Client: Which surface of glutamate 5-kinase does this 84-residue minibinder cover?

The target sequence is: MADILKSVKRIVVKVGSSILVDNQEIAAHRIEALCQFIADLQTKYEVILVTSGAVAAGYTKKEMDKSYVPNKQALASMGQPLLMHMYYTELQKHGILCAQMLLAAYDLDSRKRTINAHNTIEVLISHKVIPIINENDATALEELVFGDNDRLSALVAHHFKANLLVILSDIDGYYTENPRTSTNATIRSVVHELSPDDLVAEATPNNRFATGGIVTKLQAAQFLLERGGKMYLSSGFHLEKARQFLLGGSHEIGTLFYSRVSS

The starting binder is: MTVEEKKLKALRKMAESMKKVKASKDKEEKKEYALQIFQAIKDRDDAVGEGSDVAFMLTLIIKRFVHQQGLTLKEIKEIMSKVQ

Predicted starting complex, target first:
């Protein structure tokens, strides 16, 4: 287990809106906890952050009908500077600079744009500046809005040469079965491969472990597994276990995805 | 047509066909529109040269989408085998 981390020099940390947003606004204590976590990780790793929360930040300043896509895109545009200010202010308490990068999945489908983005990332990292990536909602095509940034973070990890994607989620791992209906359900500690059924299945009803939330994370994992990448899924509400794993090598909770096959 | 214009054309065809899958009440119509989605992804890959990482991710998303619309994994596999 600790041997897997020996090869890891660069990580992408992805945080979902469910972690950052409380009562339709960004929770300052969540930003504080996340920035401390990032500061701790930067002592050992090159860190790239993929964040959500721009819509919620914008909504605090102007209430609009979020079901209308142009309103949602406008809210994200209004909120992105506010969210970045929160990160900038909090990271500066740790002596850490950050930089905004707005990317859509479509940008990563262009060799030229990907190379330019990668060169920018390399310069930022060389100066110990944390790149903070969010989707570019203003230019995103309505037909290809992916929702949560799980899939974007996998593309980011692969194209910007991160050895590990860390997803900080409202779930604490990938379970063997629905833990709300089975006393035998346990977190899968390590996953080496996924089946087609895992990527589409309608699991049992009535919880987030059976809903689309886990499937978007499994799709991100499948993408990385196909490319020799690694993913760690853990709770974003309780960062201590992720800290113990990433800095101390103790894997007590969460799910680690990596392929056994070296070729 | 430029590579970028070909990509956008494929993307729009894909989105149009997704709307038709969602709107259709007939399973055989859903299958036909699903074929159009996967064909658009293939046409995009051919125009670019080889498959791409974004196209791989889109394929995972579309498989789940059409499964949620009532197509079985067996039916999805059959449809994908028809992609030219």
């Amino acid at each position: 287990m600790a041997d897997i981390l020996k090869s890891v020099k660069r990580i992408v940390v992805k945080v979902g809106s469910s972690i950052l947003v409380d009562n339709q606004e960004i929770a300052a204590h969540r930003i504080e906890a996340l920035c401390q976590f990032i500061a701790d990780l930067q002592t050992k790793y090159e860190v790239i952050l993929v964040t959500s929360g721009a819509v919620a930040a914008g909504y605090t300043k102007k209430e609009m009908d979020k079901s209308y896509v142009p309103n949602k895109q406008a809210l994200a545009s209004m909120g992105q500077p506010l969210l970045m200010h929160m990160y900038y202010t909090e990271l500066q308490k740790h002596g850490i600079l950050c930089a905004q990068m707005l990317l859509a999945a479509y940008d990563l489908d262009s060799r030229k744009r990907t190379i330019n983005a990668h060169n920018t990332i390399e310069v930022l990292i060389s100066h110990k500046v944390i790149p903070i990536i969010n989707e570019n909602d203003a230019t995103a095509l309505e037909e290809l809005v992916f929702g949560d940034n799980d899939r974007l973070s996998a593309l980011v990890a692969h194209h910007f040469k991160a050895n590990l994607l860390v997803i900080l989620s409202d779930i604490d791992g990938y379970y063997t079965e629905n833990p709300r209906t089975s006393t035998n359900a346990t977190i899968r500690s390590v996953v080496h491969e996924l089946s087609p059924d895992d990527l589409v299945a309608e699991a049992t009803p009535n919880n987030r472990f059976a809903t689309g939330g886990i499937v978007t994370k499994l799709q991100a994992a499948q993408f990385l597994l196909e490319r020799g990448g690694k993913m760690y899924l853990s709770s974003g509400f309780h960062l201590e276990k992720a800290r113990q794993f990433l800095l101390g090598g103790s894997h007590e909770i969460g799910t680690l995805f990596y392929s056994r096959v070296s070729s | 047509m430029t590579v970028e214009e070909k990509k956008l054309k494929a993307l729009r065809k894909m989105a149009e066909s997704m709307k038709k899958v969602k709107a259709s009440k007939d399973k055989e119509e859903k299958k036909e529109y699903a074929l159009q989605i996967f064909q658009a992804i293939k046409d995009r890959d051919d125009a670019v040269g080889e498959g791409s990482d974004v196209a791989f991710m889109l394929t995972l998303i579309i498989k789940r989408f059409v499964h949620q619309q009532g197509l079985t994994l067996k039916e999805i596999k059959e449809i994908m085998s028809k992609v030219q």

Consultant: It covers several helices and adjoining loops, where exposed hydrophobic side chains lie among charged ones. All structures and binding effects here are predictions from computer models, not measurements.

Client: What is the verdict on the binder swap K7->R?

Consultant: Strongly detrimental to predicted binding. In helix 1, K7 hydrogen-bonds to the backbone of target D109. Arginine keeps the charge, but its broader tip may fit poorly. The mutant has no reliable placement on the target, so that is only an inference.

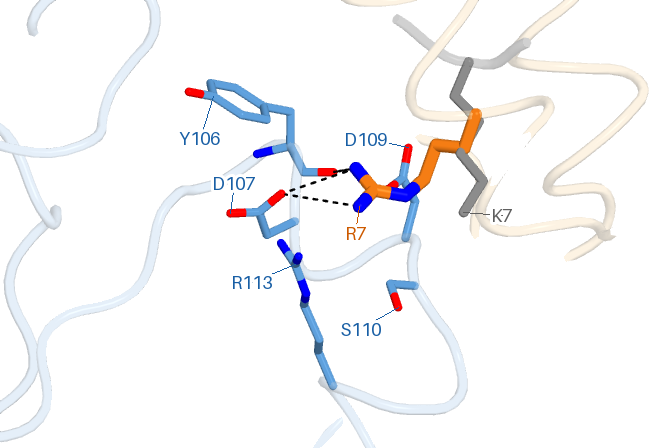
K7->R is shown near target Y106, D109 and R113, with the old side chain gray, the new one orange and target residues blue. These views use one predicted model apiece and draw its polar contacts as dashes; the text follows the consensus of the predictions, so the two can differ.

Client: How would S17->A change engagement with the target?

Consultant: It strengthens predicted engagement and is carried forward. Neither residue at this helix 1 position steadily touches the target. Elsewhere, binder E50 gains a salt bridge to target R111, while binder E4 and K7 lose hydrogen bonds. Those changes offer no clear explanation, though alanine may stabilize the helix.

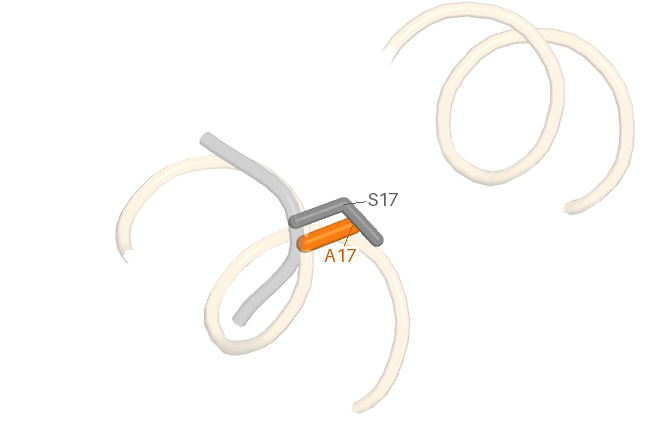
S17->A is shown, with no target residue close enough to draw.

Client: Can you estimate whether L11->R improves, impairs or maintains binding?

Consultant: It is expected to impair binding severely. L11, in helix 1, rests against target L141, and the mutant cannot be placed with confidence. A charge is probably unwelcome on that greasy patch.

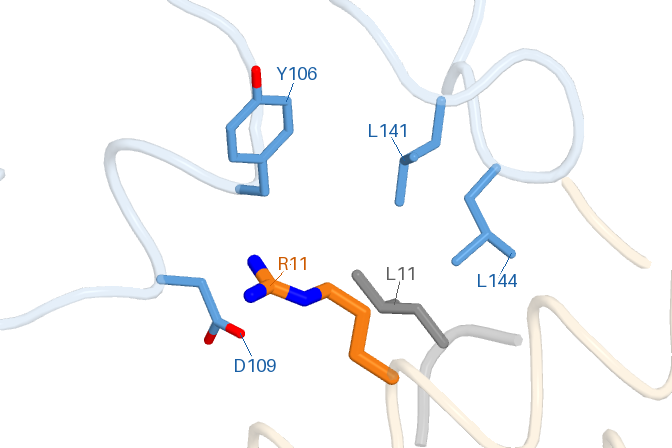
L11->R is shown with target Y106, D109, L141 and L144.

Client: How would L11->Q change the interaction?

Consultant: It would greatly weaken the modelled interaction, again leaving no dependable arrangement. Glutamine is neutral, so charge cannot be the whole problem. Both mutants suggest that leucine's hydrophobic contact matters.

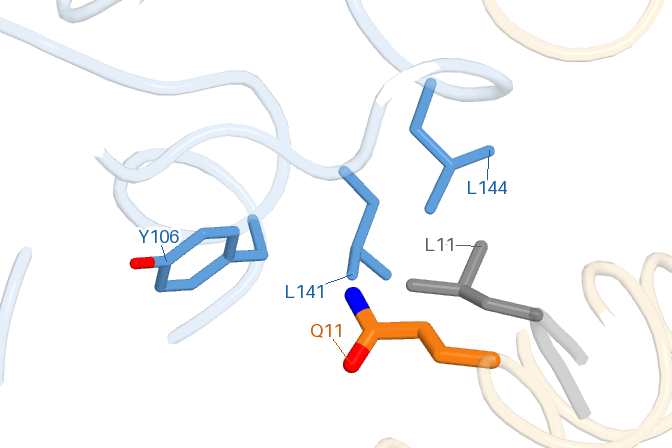
L11->Q is shown with target Y106, L141 and L144.

Client: Does the F56->N mutant bind less well than the best design so far?

Consultant: No, about as well by prediction, though the swap is not kept. In helix 3, F56 lies against target F223, E226 and R227, whereas asparagine only grazes R227. Binder M14 also loses contact with target L144, but binder E4 and K7 regain their hydrogen bonds, perhaps compensating.

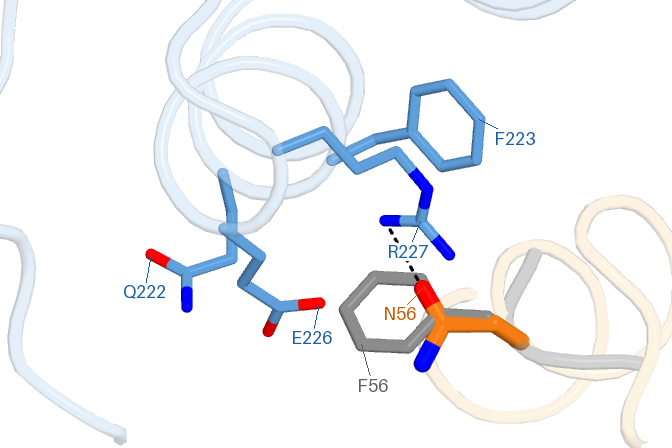
F56->N is shown with target Q222, F223, E226 and R227.

Client: Is binding diminished or enhanced in the M57->Q mutant?

Consultant: Predicted binding is diminished. M57, in helix 3, nestles against target R151 and F223. Glutamine keeps both contacts, reaches target L155 and hydrogen-bonds to R151's backbone. Other contacts shift, with binder I61 leaving target F146 and binder E50 losing its salt bridge. The new bond may not repay the cost of stripping water from an amide.

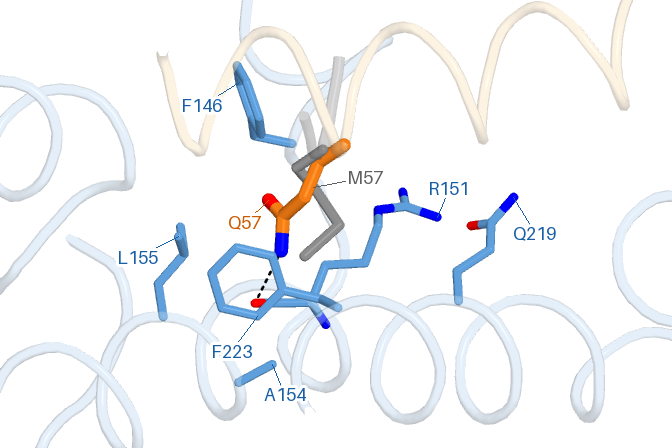
M57->Q is shown with target F146, R151, L155 and F223.

Client: What is the verdict on K63->Q + R64->H + L73->F?

Consultant: Highly detrimental in the prediction, with no trustworthy placement. In helix 3, K63 skims target V200, and R64 lies along target V200 and V215. In helix 4, L73 covers target P196, D197 and V200. Rigid rings may fit this patch badly, but no single swap can be blamed.

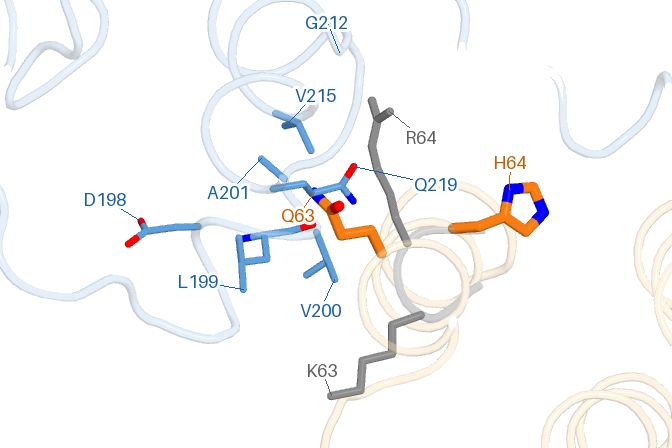
R64->H and K63->Q are overlaid on the earlier pose near target V200, V215 and Q219.

Client: How would K7->N + D53->W + I61->L change engagement?

Consultant: It sharply weakens computed engagement, and the binder sits differently. D53, in helix 3, hydrogen-bonds to target H159 and pairs with target R227's charge. Tryptophan loses both links, lying instead against target R151, L155, Q219 and F223. Binder position 7 loses its salt bridge to target D109, and position 61 trades target F146 and R151 for a glancing touch on V200. Losing the aspartate may drive the shift, but its effect is not isolated.

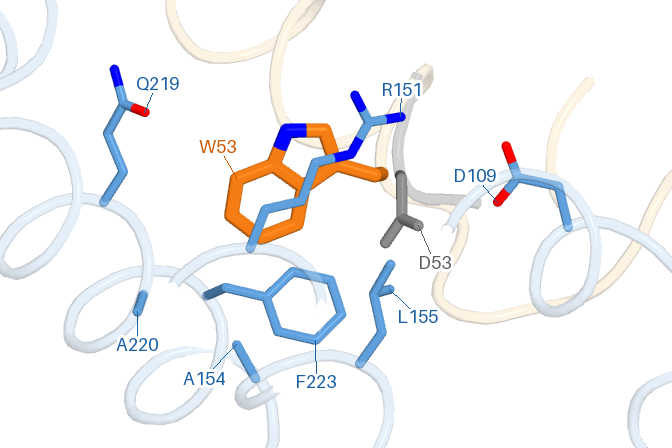
D53->W is shown with the old binder overlaid on the new pose, near target R151, L155, Q219 and F223.

Client: Would you estimate that L58->I + K63->R + L73->M improves, impairs or maintains binding?

Consultant: It is expected to roughly maintain binding, and the swaps are not kept. Binder position 58, in helix 3, still meets target L144, and position 63 still brushes target V200. Methionine at 73 retains V200 but gives up target P196 and D197. Each swap preserves charge or hydrophobicity, which may explain the tolerance.

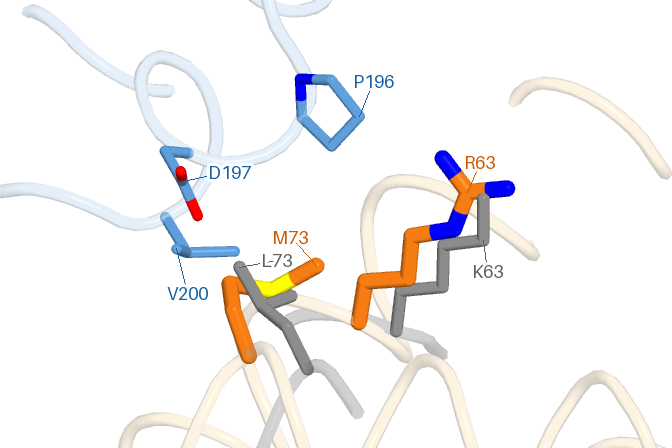
L73->M and K63->R are shown with target P196, D197 and V200.

Client: How would R44->Y change the interaction?

Consultant: It would strengthen the predicted interaction, and it joins S17->A in the best design so far. In helix 2, R44 forms a salt bridge with target D109 and a hydrogen bond to target Y106's backbone. Tyrosine instead hydrogen-bonds to D109 and leans against it. A rigid ring may offer that contact at less cost than immobilizing a flexible arginine.

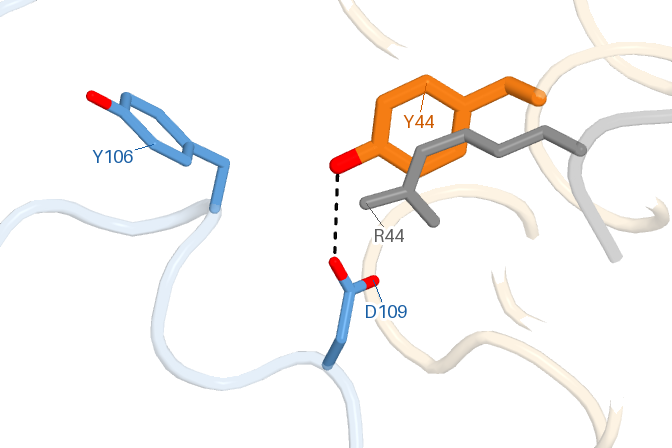
R44->Y is shown with target Y106 and D109.

Client: Does E50->Q + F56->Y + R64->K bind less well than the best design so far?

Consultant: No, it is predicted to bind better, and all three swaps are kept. Binder Y56 preserves the ring's contacts with target F223 and E226, reaches R227 and adds a hydrogen bond to Q222. In a binder loop, E50 has no stable partner by now, and glutamine only grazes target R111. Lysine at 64 covers target V200 and V215, as arginine does. The tyrosine hydroxyl is a plausible contributor, but the credit belongs to the set.

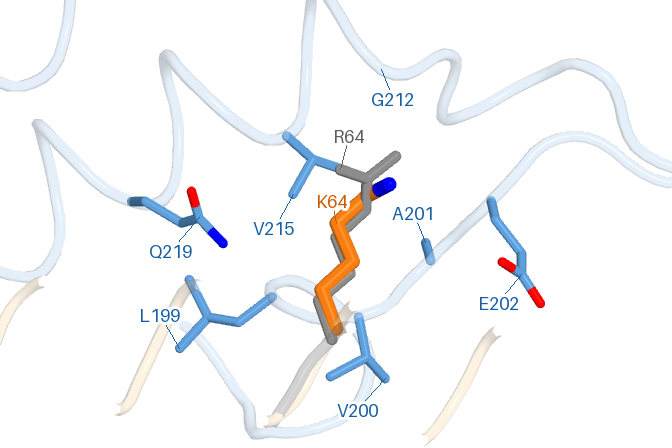
R64->K is shown with target V200, E202, V215 and Q219.

Client: Is binding diminished or enhanced with L11->R + K19->L + K63->R?

Consultant: Predicted binding is greatly diminished, and no convincing complex emerges. Binder L11 now sits against target Y106, E143 and L144, while K19, also in helix 1, has no lasting contact, and K63 skims target V200. L11->R is the likeliest cause, given its effect alone.

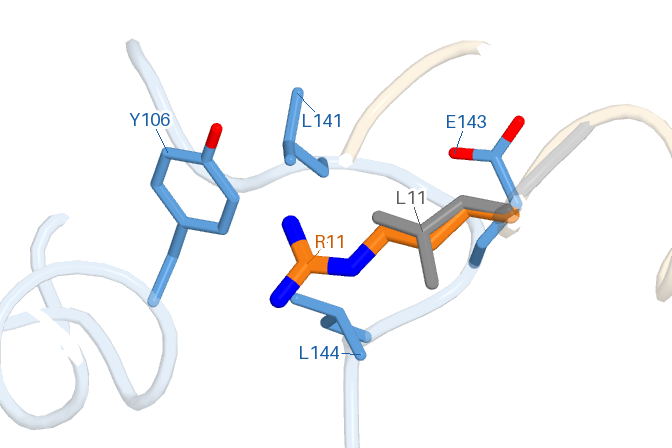
L11->R is overlaid on the earlier pose near target Y106, L141, E143 and L144.

Client: What is the verdict on K22->E?

Consultant: Very detrimental to modelled binding, leaving the placement uncertain. K22, in helix 1, has no consistent target partner, so contacts do not explain this. Reversing its charge might disturb the binder's fold or repel the target's acidic residues from a distance.

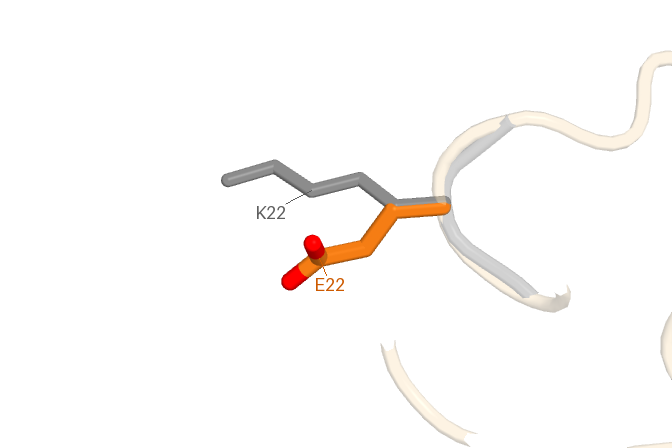
K22->E is overlaid on the earlier pose, with no target residue close enough to draw.

Client: How would M18->Q change engagement?

Consultant: It greatly weakens predicted engagement, and the mutant finds no reliable position. M18, in helix 1, also lacks a steady target contact, so the interface gives no explanation. Methionine may help hold the binder's helices together.

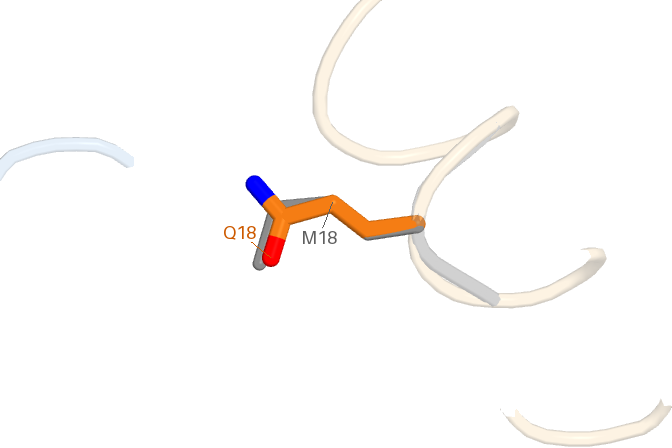
M18->Q is overlaid on the earlier pose, with no target residue near enough to show.

Client: Which design is best overall?

Consultant: The one carrying S17->A + R44->Y + E50->Q + F56->Y + R64->K. It is predicted to bind far better than the start, with a confidently modelled interface.

Its sequence is: MTVEEKKLKALRKMAEAMKKVKASKDKEEKKEYALQIFQAIKDYDDAVGQGSDVAYMLTLIIKKFVHQQGLTLKEIKEIMSKVQ

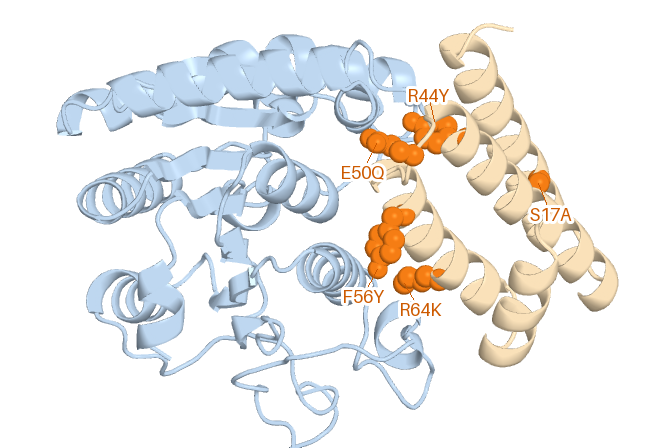
The whole final complex is shown with the target pale blue, the binder pale orange and side chains that differ from the start as orange spheres.

Client: What does this target want from a binder?

Consultant: The predictions favor a hydrophobic center edged with polar links. Helix 3 carries most of the interface: binder M57 and I61 cover target F146 and R151, while binder V54 and L58 meet target L144. Helix 1 adds leucines at 8 and 11 against target Y106. Binder K64, H67 and L73 gather around target V200, where long or nonpolar side chains appear to suit.

Around that center, the favored binder has an aspartate at 53 for target H159 and R227, and tyrosines at 44 and 56 that combine packing with hydrogen bonds to target D109 and Q222, respectively. Away from the interface, it keeps alanine at 17, methionine at 18 and lysine at 22.

The predictions argue against arginine at binder position 7 or 11, glutamine at 11, 18 or 57, and glutamate at 22. Rings at 53, 64 and 73 are also suspect, though that evidence comes only from combined swaps.